We start with a nanobody that lies across a helix and a strand of its target, a DUF1508 domain-containing protein from Neisseriaceae.

Here is the target: MSGKFEISASSNGKFLFNLKARNGQVILTSQLFDSLHHAVEAAQALQQDNKLADRIHRKVSTAGEPYFSIHGDGDKVIARSQMYSSNTAMEKGIDSVLEHAPQALLVDTTAE

And here is the starting nanobody: EVQLVESGGGLVQAGGSLRLSCVASGIGSNVNFMAWYRQPPGNERDWVATILSSIPVYADSVKGRFTVSRDNAKNTLYLQMNSLEPEDTATYYCWDLRRNIWGQGTLVTVSS

In silico complex, binder last:
């Protein structure tokens, strides 16, 4: 079973994607996009990027928690991870993104 | 329930063309939010293209060669594949983004 790029609508009429691992854990959450098309395009760009690892930036929150973000053109943040309890856990999360993104299925949950 | 059936695959020489079809059937079926994936022999499934209502998005490896379209009256999604290369050899699947269902697949073999 592959992971999923799950597209959702936000309450303010914008769109985002979550990359979910095979077990359903959310491992990336995107920025908000103004259209469904842009959210899908961004997810598919991550999926086909053969240098995705080069776009990962390791960070520390103001509370001291490790996390990472994915940067696009112009060093713009496209998506970011959850906060992790340790650098080791964060590195496993990075590995999970690199494993799941290329094979993930696109799922549109914006309509019932 | 909704079912998807692909057809149109076959053996073709490099440089040739094929048109694949994916017919949706069942009460409430449509082809509005669809994708094509392919699985090369012995490899993992790769994303090919996605169409959201009328807006297509393509993988870089197929841009300019493949075109997604649909005929809503026939509940059919199409993949027009031109300038085929041996690397395009794969089983092609249609995927419904909202119903999370696959077709059975249609084999395309491109010989050099």
């Amino acid at each position: 079973m592959s992971g999923k790029f799950e597209i959702s609508a936000s309450s303010n009429g914008k769109f985002l994607f979550n990359l979910k691992a095979r077990n359903g854990q959310v491992i990336l959450t995107s920025q908000l996009f103004d259209s469904l098309h842009h959210a899908v395009e961004a997810a598919q760009a991550l999926q086909q990027d053969n240098k995705l690892a080069d776009r990962i930036h390791r960070k520390v929150s103001t509370a001291g928690e490790p996390y990472f973000s994915i940067h696009g053109d112009g060093d713009k943040v496209i998506a970011r991870s959850q906060m992790y309890s340790s650098n080791t856990a964060m590195e496993k999360g990075i590995d999970s993104v690199l494993e799941h993104a290329p094979q993930a299925l696109l799922v549109d949950t914006t309509a019932e | 329930e909704v079912q998807l059936v692909e057809s149109g695959g076959g053996l073709v020489q490099a440089g040739g063309s094929l048109r694949l079809s994916c017919v949706a059937s069942g009460i409430g079926s449509n082809v509005n939010f669809m994708a094509w994936y392919r699985q090369p022999p012995g490899n993992e499934r790769d994303w090919v293209a996605t169409i959201l209502s009328s807006i297509p998005v393509y993988a870089d490896s197929v841009k300019g060669r493949f075109t997604v379209s649909r005929d809503n009256a026939k509940n059919t999604l199409y993949l027009q594949m031109n300038s085929l290369e041996p690397e395009d050899t794969a089983t092609y699947y249609c995927w419904d983004l909202r119903r999370n269902i696959w077709g059975q697949g249609t084999l395309v073999t491109v010989s050099s």

All structures and binding outcomes here are computed rather than measured, so they may be mistaken. Numbering runs sequentially along each chain, with no antibody scheme.

The nanobody's CDR2 loop covers the target helix around His37, Val40 and Glu41. Its CDR3 loop and nearby framework follow the target strand from Leu105 to Asp108. Every swap is made in the nanobody, and each mutant is compared with the current lead, for now this design.

Our first mutant has phenylalanine in place of Ile55, which rests on target His37, and glutamate in place of Ala59, which grazes target Gln48. It ranks far lower. No reliable binding position emerges, so there are no contacts to explain why.

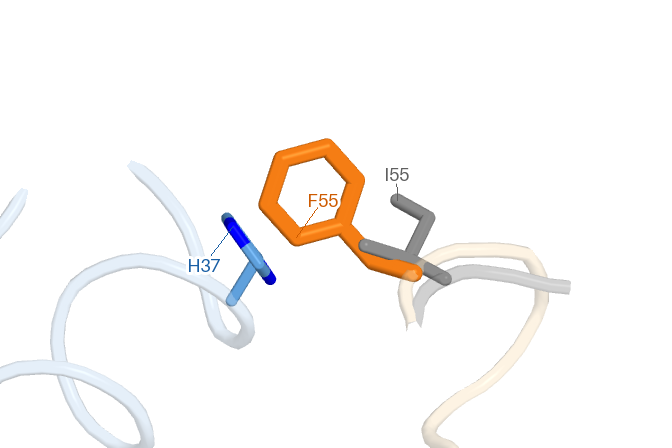
Phenylalanine in place of Ile55 near target His37, overlaid on the earlier pose, with the old side chain gray, the new orange and the target blue. Throughout, dashed lines are the polar contacts of just the one model drawn; some don't hold up in repeat predictions, and the text doesn't count them.

Now take isoleucine in place of Leu52, which touches target Leu36, His37 and Val40, and phenylalanine in place of Val57, which touches target Glu41. This ranks far higher and becomes the current lead. Ile52 keeps target Leu36 and Val40, while Phe57 spreads over target His37, Val40 and Glu41. Nanobody Leu97 loses its packing against target Asp108. The ring probably helps by burying more of the helix, though either swap could contribute.

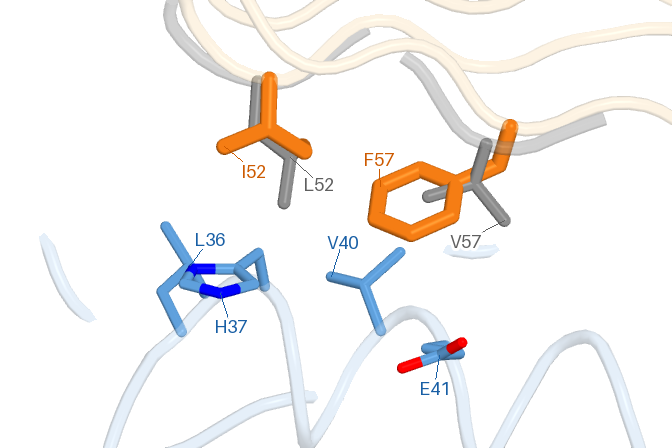
Isoleucine in place of Leu52 and phenylalanine in place of Val57, with target Leu36, His37, Val40 and Glu41.

Next comes methionine in place of CDR1's Phe33, which leans on target Leu36, and arginine in place of Leu97, which meets target Leu106 and shares a backbone hydrogen bond with target Asp108. The pair ranks far lower, and its placement is uncertain. Losing a rigid ring or putting charge beside a leucine could be costly.

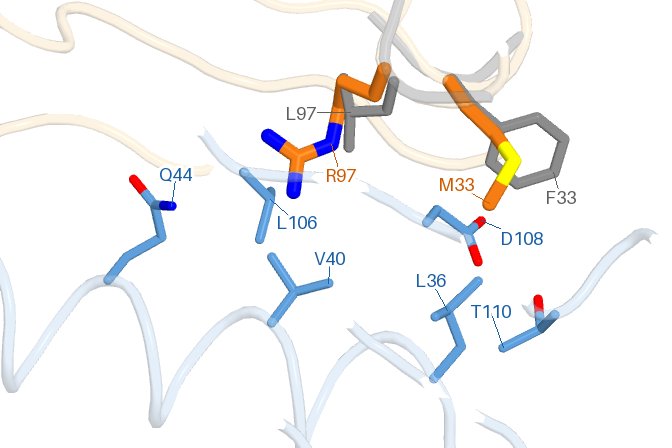
Arginine in place of Leu97 and methionine in place of Phe33, overlaid on the earlier pose near target Leu36, Leu106 and Asp108.

What about isoleucine in place of Phe33, beside target Leu36, with leucine in place of Tyr58, which brushes target Gln48? The answer is a far lower rank, without a dependable pose. Two aromatic rings go at once, so we cannot separate their effects.

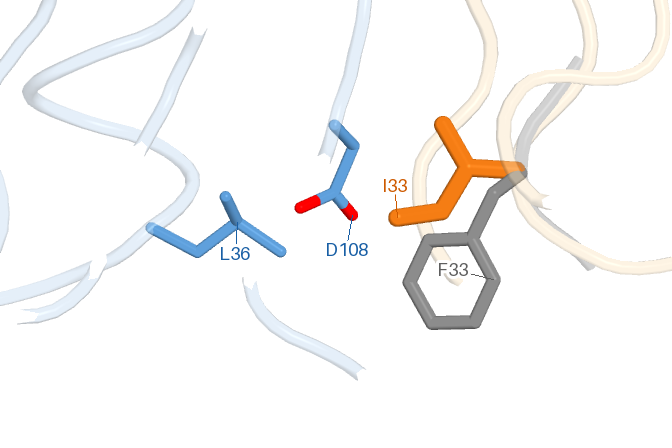
Isoleucine in place of Phe33, overlaid on the earlier pose near target Leu36 and Asp108.

In CDR3, consider tyrosine in place of Leu97, against target Leu106, and lysine in place of Arg98. That arginine forms a salt bridge with target Asp108, hydrogen-bonds to target Thr110 and touches target Ala111. The mutant ranks far lower. Yet Lys98 keeps the bridge, Tyr97 hydrogen-bonds to target Gln44, and nanobody Arg99 pairs with target Glu112. Elsewhere, framework Tyr37 and Trp47 lose hydrogen bonds to the target, and nanobody Ile52 leaves target Leu36. The new polar contacts may come at the expense of the wider fit.

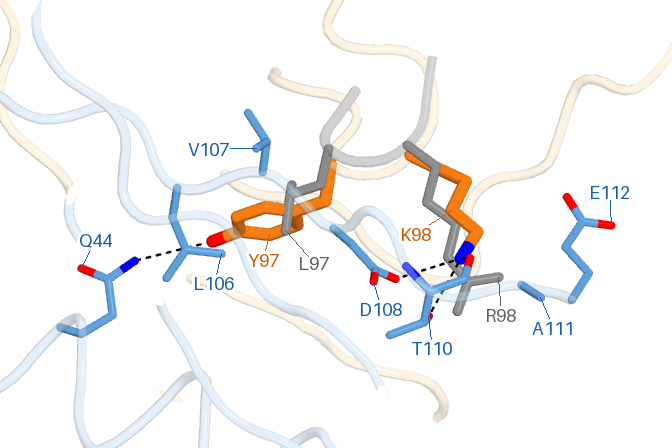
Lysine in place of Arg98 and tyrosine in place of Leu97, with target Gln44, Leu106, Asp108, Thr110 and Glu112.

Another mutant puts alanine in place of Phe33, on target Leu36, and arginine in place of Tyr58, at the edge of target Gln48. It ranks lower. Arg58 stays peripheral, hydrogen bonds shift elsewhere, and Ala33 only skims target Asp108. A methyl group is probably too small to cover the target's leucine.

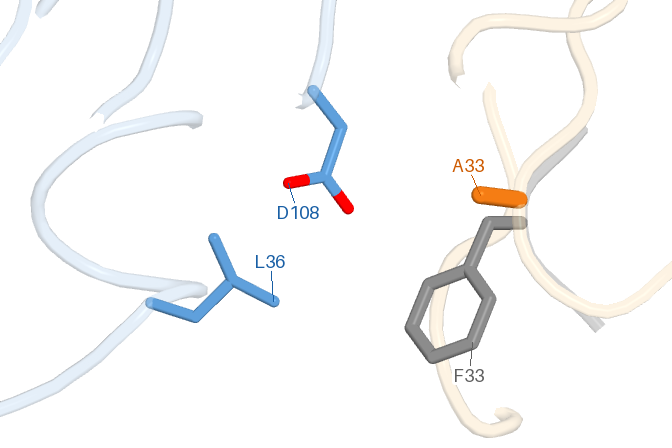
Alanine in place of Phe33, with target Leu36 and Asp108.

Then we have lysine in place of Ile55, on target His37, and asparagine in place of Arg98, the partner of target Asp108. This lands far lower, with no trustworthy placement. Asparagine is short and neutral, so a missing salt bridge is one plausible cause.

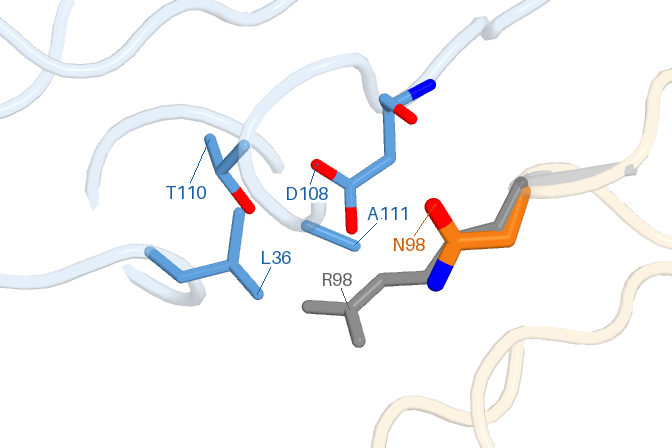
Asparagine in place of Arg98, overlaid on the earlier pose near target Asp108, Thr110 and Ala111.

Try tyrosine in place of Ile55, again on target His37, and valine in place of Asn100, in slight contact with target Val107. This ranks higher, and both swaps carry forward. Each keeps its predecessor's contact, and nanobody Thr50 gains a hydrogen bond to target Gln44. A flat ring may suit the histidine, but we cannot credit it alone.

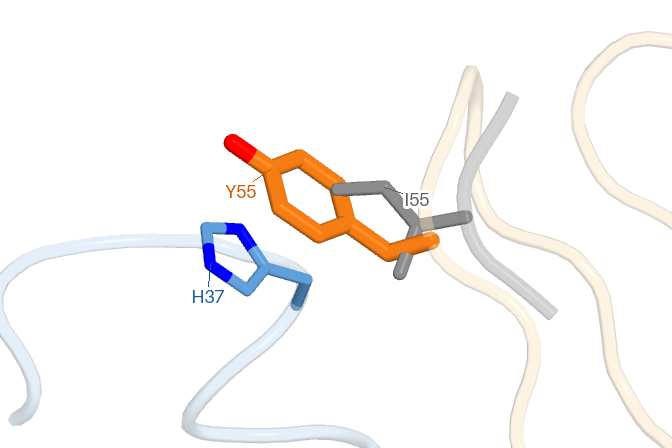
Tyrosine in place of Ile55, with target His37.

Now put valine in place of Phe57, which spans target His37, Val40 and Glu41, and tyrosine in place of Leu97, on target Leu106. The rank is far lower and the pose unresolved. Less helix coverage and a bulkier side chain by the strand could both matter.

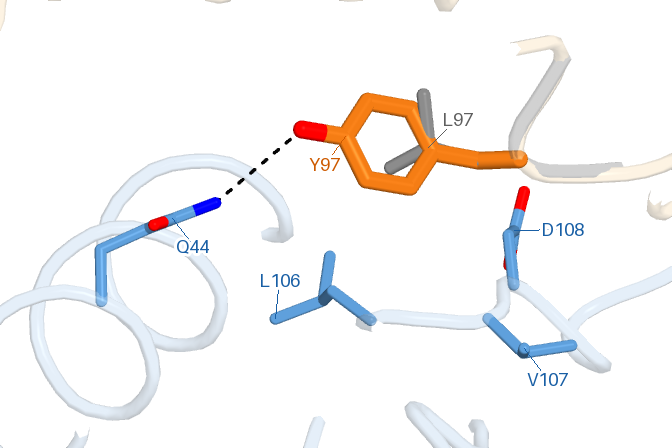
Tyrosine in place of Leu97, with target Gln44, Leu106, Val107 and Asp108.

Here we have glycine in place of Tyr55, against target His37, and tyrosine in place of Arg98, paired with target Asp108. It ranks far below the current lead and cannot be placed reliably. Removing both a packing side chain and a positive charge probably undermines both loops.

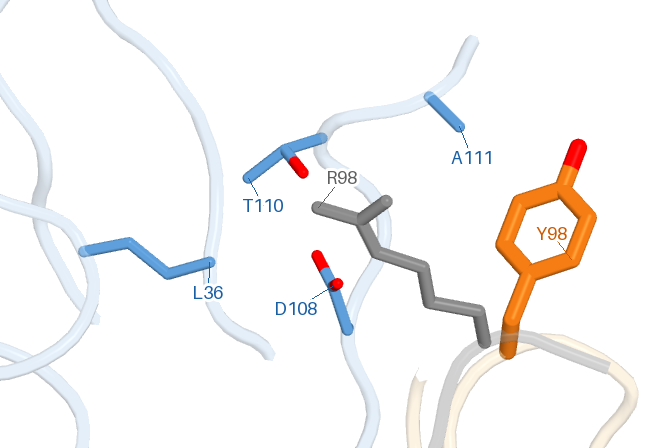
Tyrosine in place of Arg98, with target Leu36, Asp108, Thr110 and Ala111.

Suppose we use tryptophan in place of Phe57, on the target helix, and leucine in place of Arg98, at target Asp108. We get a far lower rank and no clear binding mode. Leucine cannot complement a carboxylate, which may mask whatever the larger ring does.

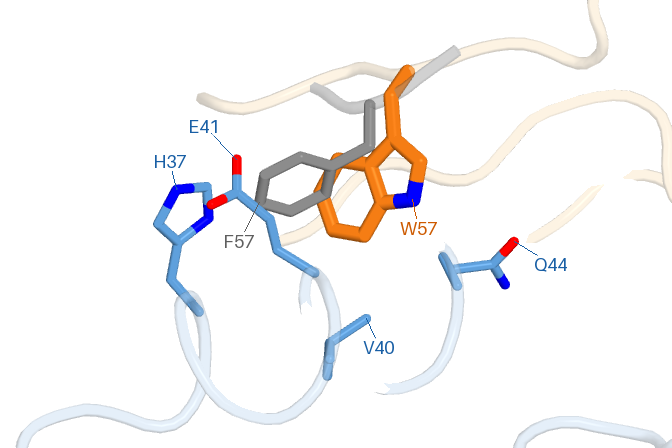
Tryptophan in place of Phe57, with target His37, Val40, Glu41 and Gln44.

Leucine in place of Arg98, at that same aspartate, also comes with alanine in place of Val100, which grazes target Val107. This too ranks far lower, its pose in doubt. With the valine so lightly engaged, the lost arginine is the likelier cause.

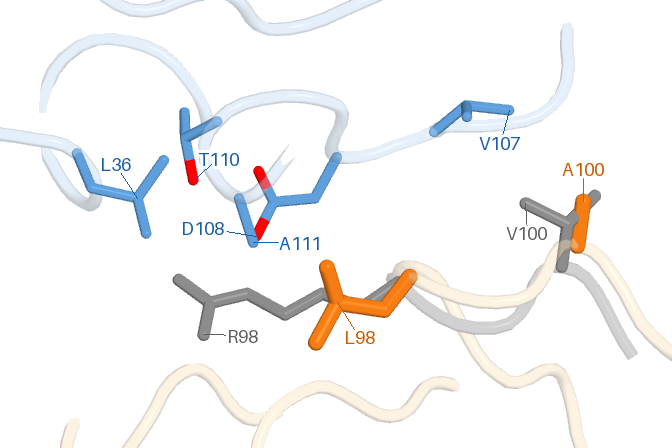
Leucine in place of Arg98 and alanine in place of Val100, with target Val107, Asp108 and Ala111.

Back at the helix, take valine in place of Phe33, on target Leu36, and phenylalanine in place of Ile52, now touching target Leu36, His37 and Val40. Together they rank far lower. Val33 leaves target Leu36, while Phe52 reaches target Leu36, Val40 and Asp108 but misses His37. Apparently a ring at 52 cannot stand in for one at 33.

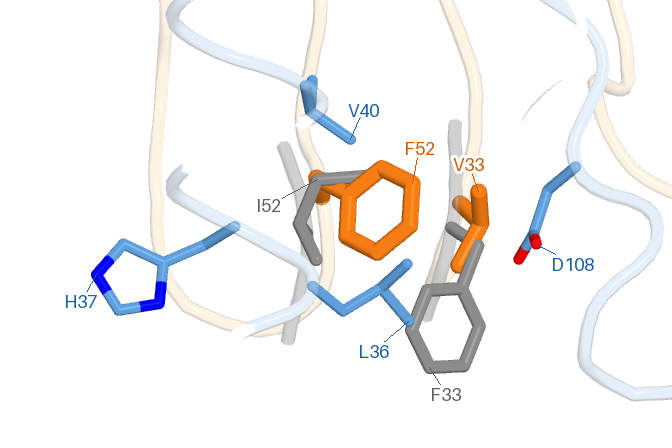
Phenylalanine in place of Ile52 and valine in place of Phe33, with target Leu36, His37, Val40 and Asp108.

The next mutant has serine in place of both Phe57, across the target helix, and Ala59, just reaching target Gln48. It ranks lower. Ser59 remains marginal, and Ser57 holds no lasting contact, which points to lost helix packing.

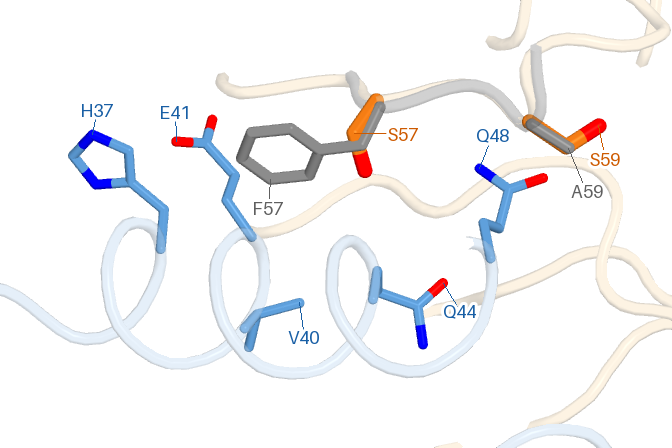
Serine in place of Phe57 and Ala59, with target His37, Val40, Glu41, Gln44 and Gln48.

Consider leucine in place of Pro56, which has no stable target contact, and phenylalanine in place of Tyr58, which skims target Gln48. This ranks higher and takes over as the current lead. Neither position changes its contacts, so they leave the gain unexplained. Perhaps the loop's own shape or flexibility matters.

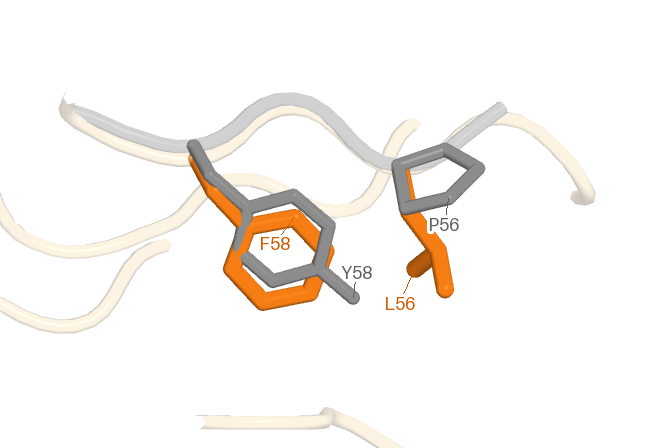
Phenylalanine in place of Tyr58 and leucine in place of Pro56, with no target residue near enough to draw.

Now take aspartate in place of Leu97, lying against target Leu106 and Asp108, and glutamine in place of Arg98, bridged to that aspartate. The result ranks far lower, with no convincing pose. Added negative charge beside an acidic target residue could well be repulsive.

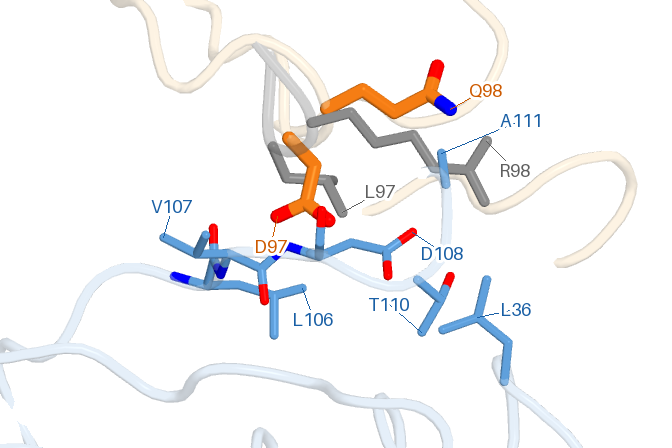
Aspartate in place of Leu97 and glutamine in place of Arg98, overlaid on the earlier pose near target Leu106 and Asp108.

Then comes arginine in place of Tyr55, on target His37, with tryptophan in place of Phe58, brushing target Gln48. It ranks far lower. Arg55 adds a hydrogen bond to the histidine and Trp58 stays marginal, but nanobody Phe33 and Leu97 lose their packing against target Leu36 and Asp108, respectively. Again, a local gain seems outweighed by losses elsewhere.

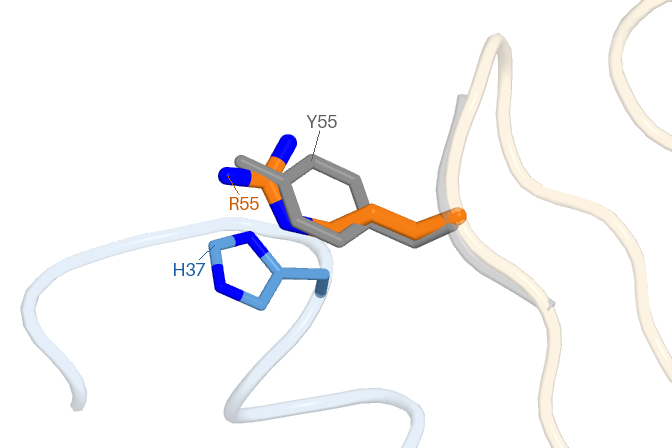
Arginine in place of Tyr55, with target His37.

So the best design carries Ile52, Tyr55, Leu56, Phe57, Phe58 and Val100. It ranks far higher than the start, and its interface is predicted with confidence.

Here is its sequence: EVQLVESGGGLVQAGGSLRLSCVASGIGSNVNFMAWYRQPPGNERDWVATIISSYLFFADSVKGRFTVSRDNAKNTLYLQMNSLEPEDTATYYCWDLRRVIWGQGTLVTVSS

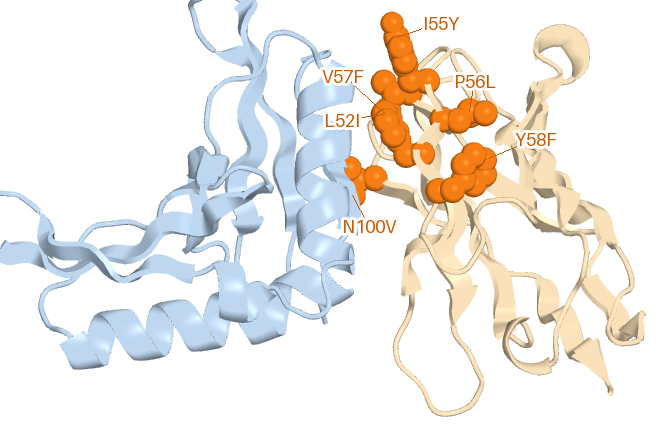
The whole final complex, target pale blue and nanobody pale orange, with side chains that differ from the start as orange spheres.

What does this target want? Along its helix, the predictions favor hydrophobic and aromatic cover from the nanobody: Phe33, a branched aliphatic residue at 52, and rings at 55 and 57. Along its strand, they favor nonpolar Leu97, with its backbone hydrogen bond, and positive Arg98 facing target Asp108. Nanobody Tyr37, Trp95 and Trp102 surround target Leu105, though none is varied here.

The swaps all come in pairs, so single-position preferences remain inferences. With that caution, the predictions argue against removing the nanobody's rings at 33 or 57, putting charge or bulk at 97, replacing Arg98, or trading established packing for extra polar contacts.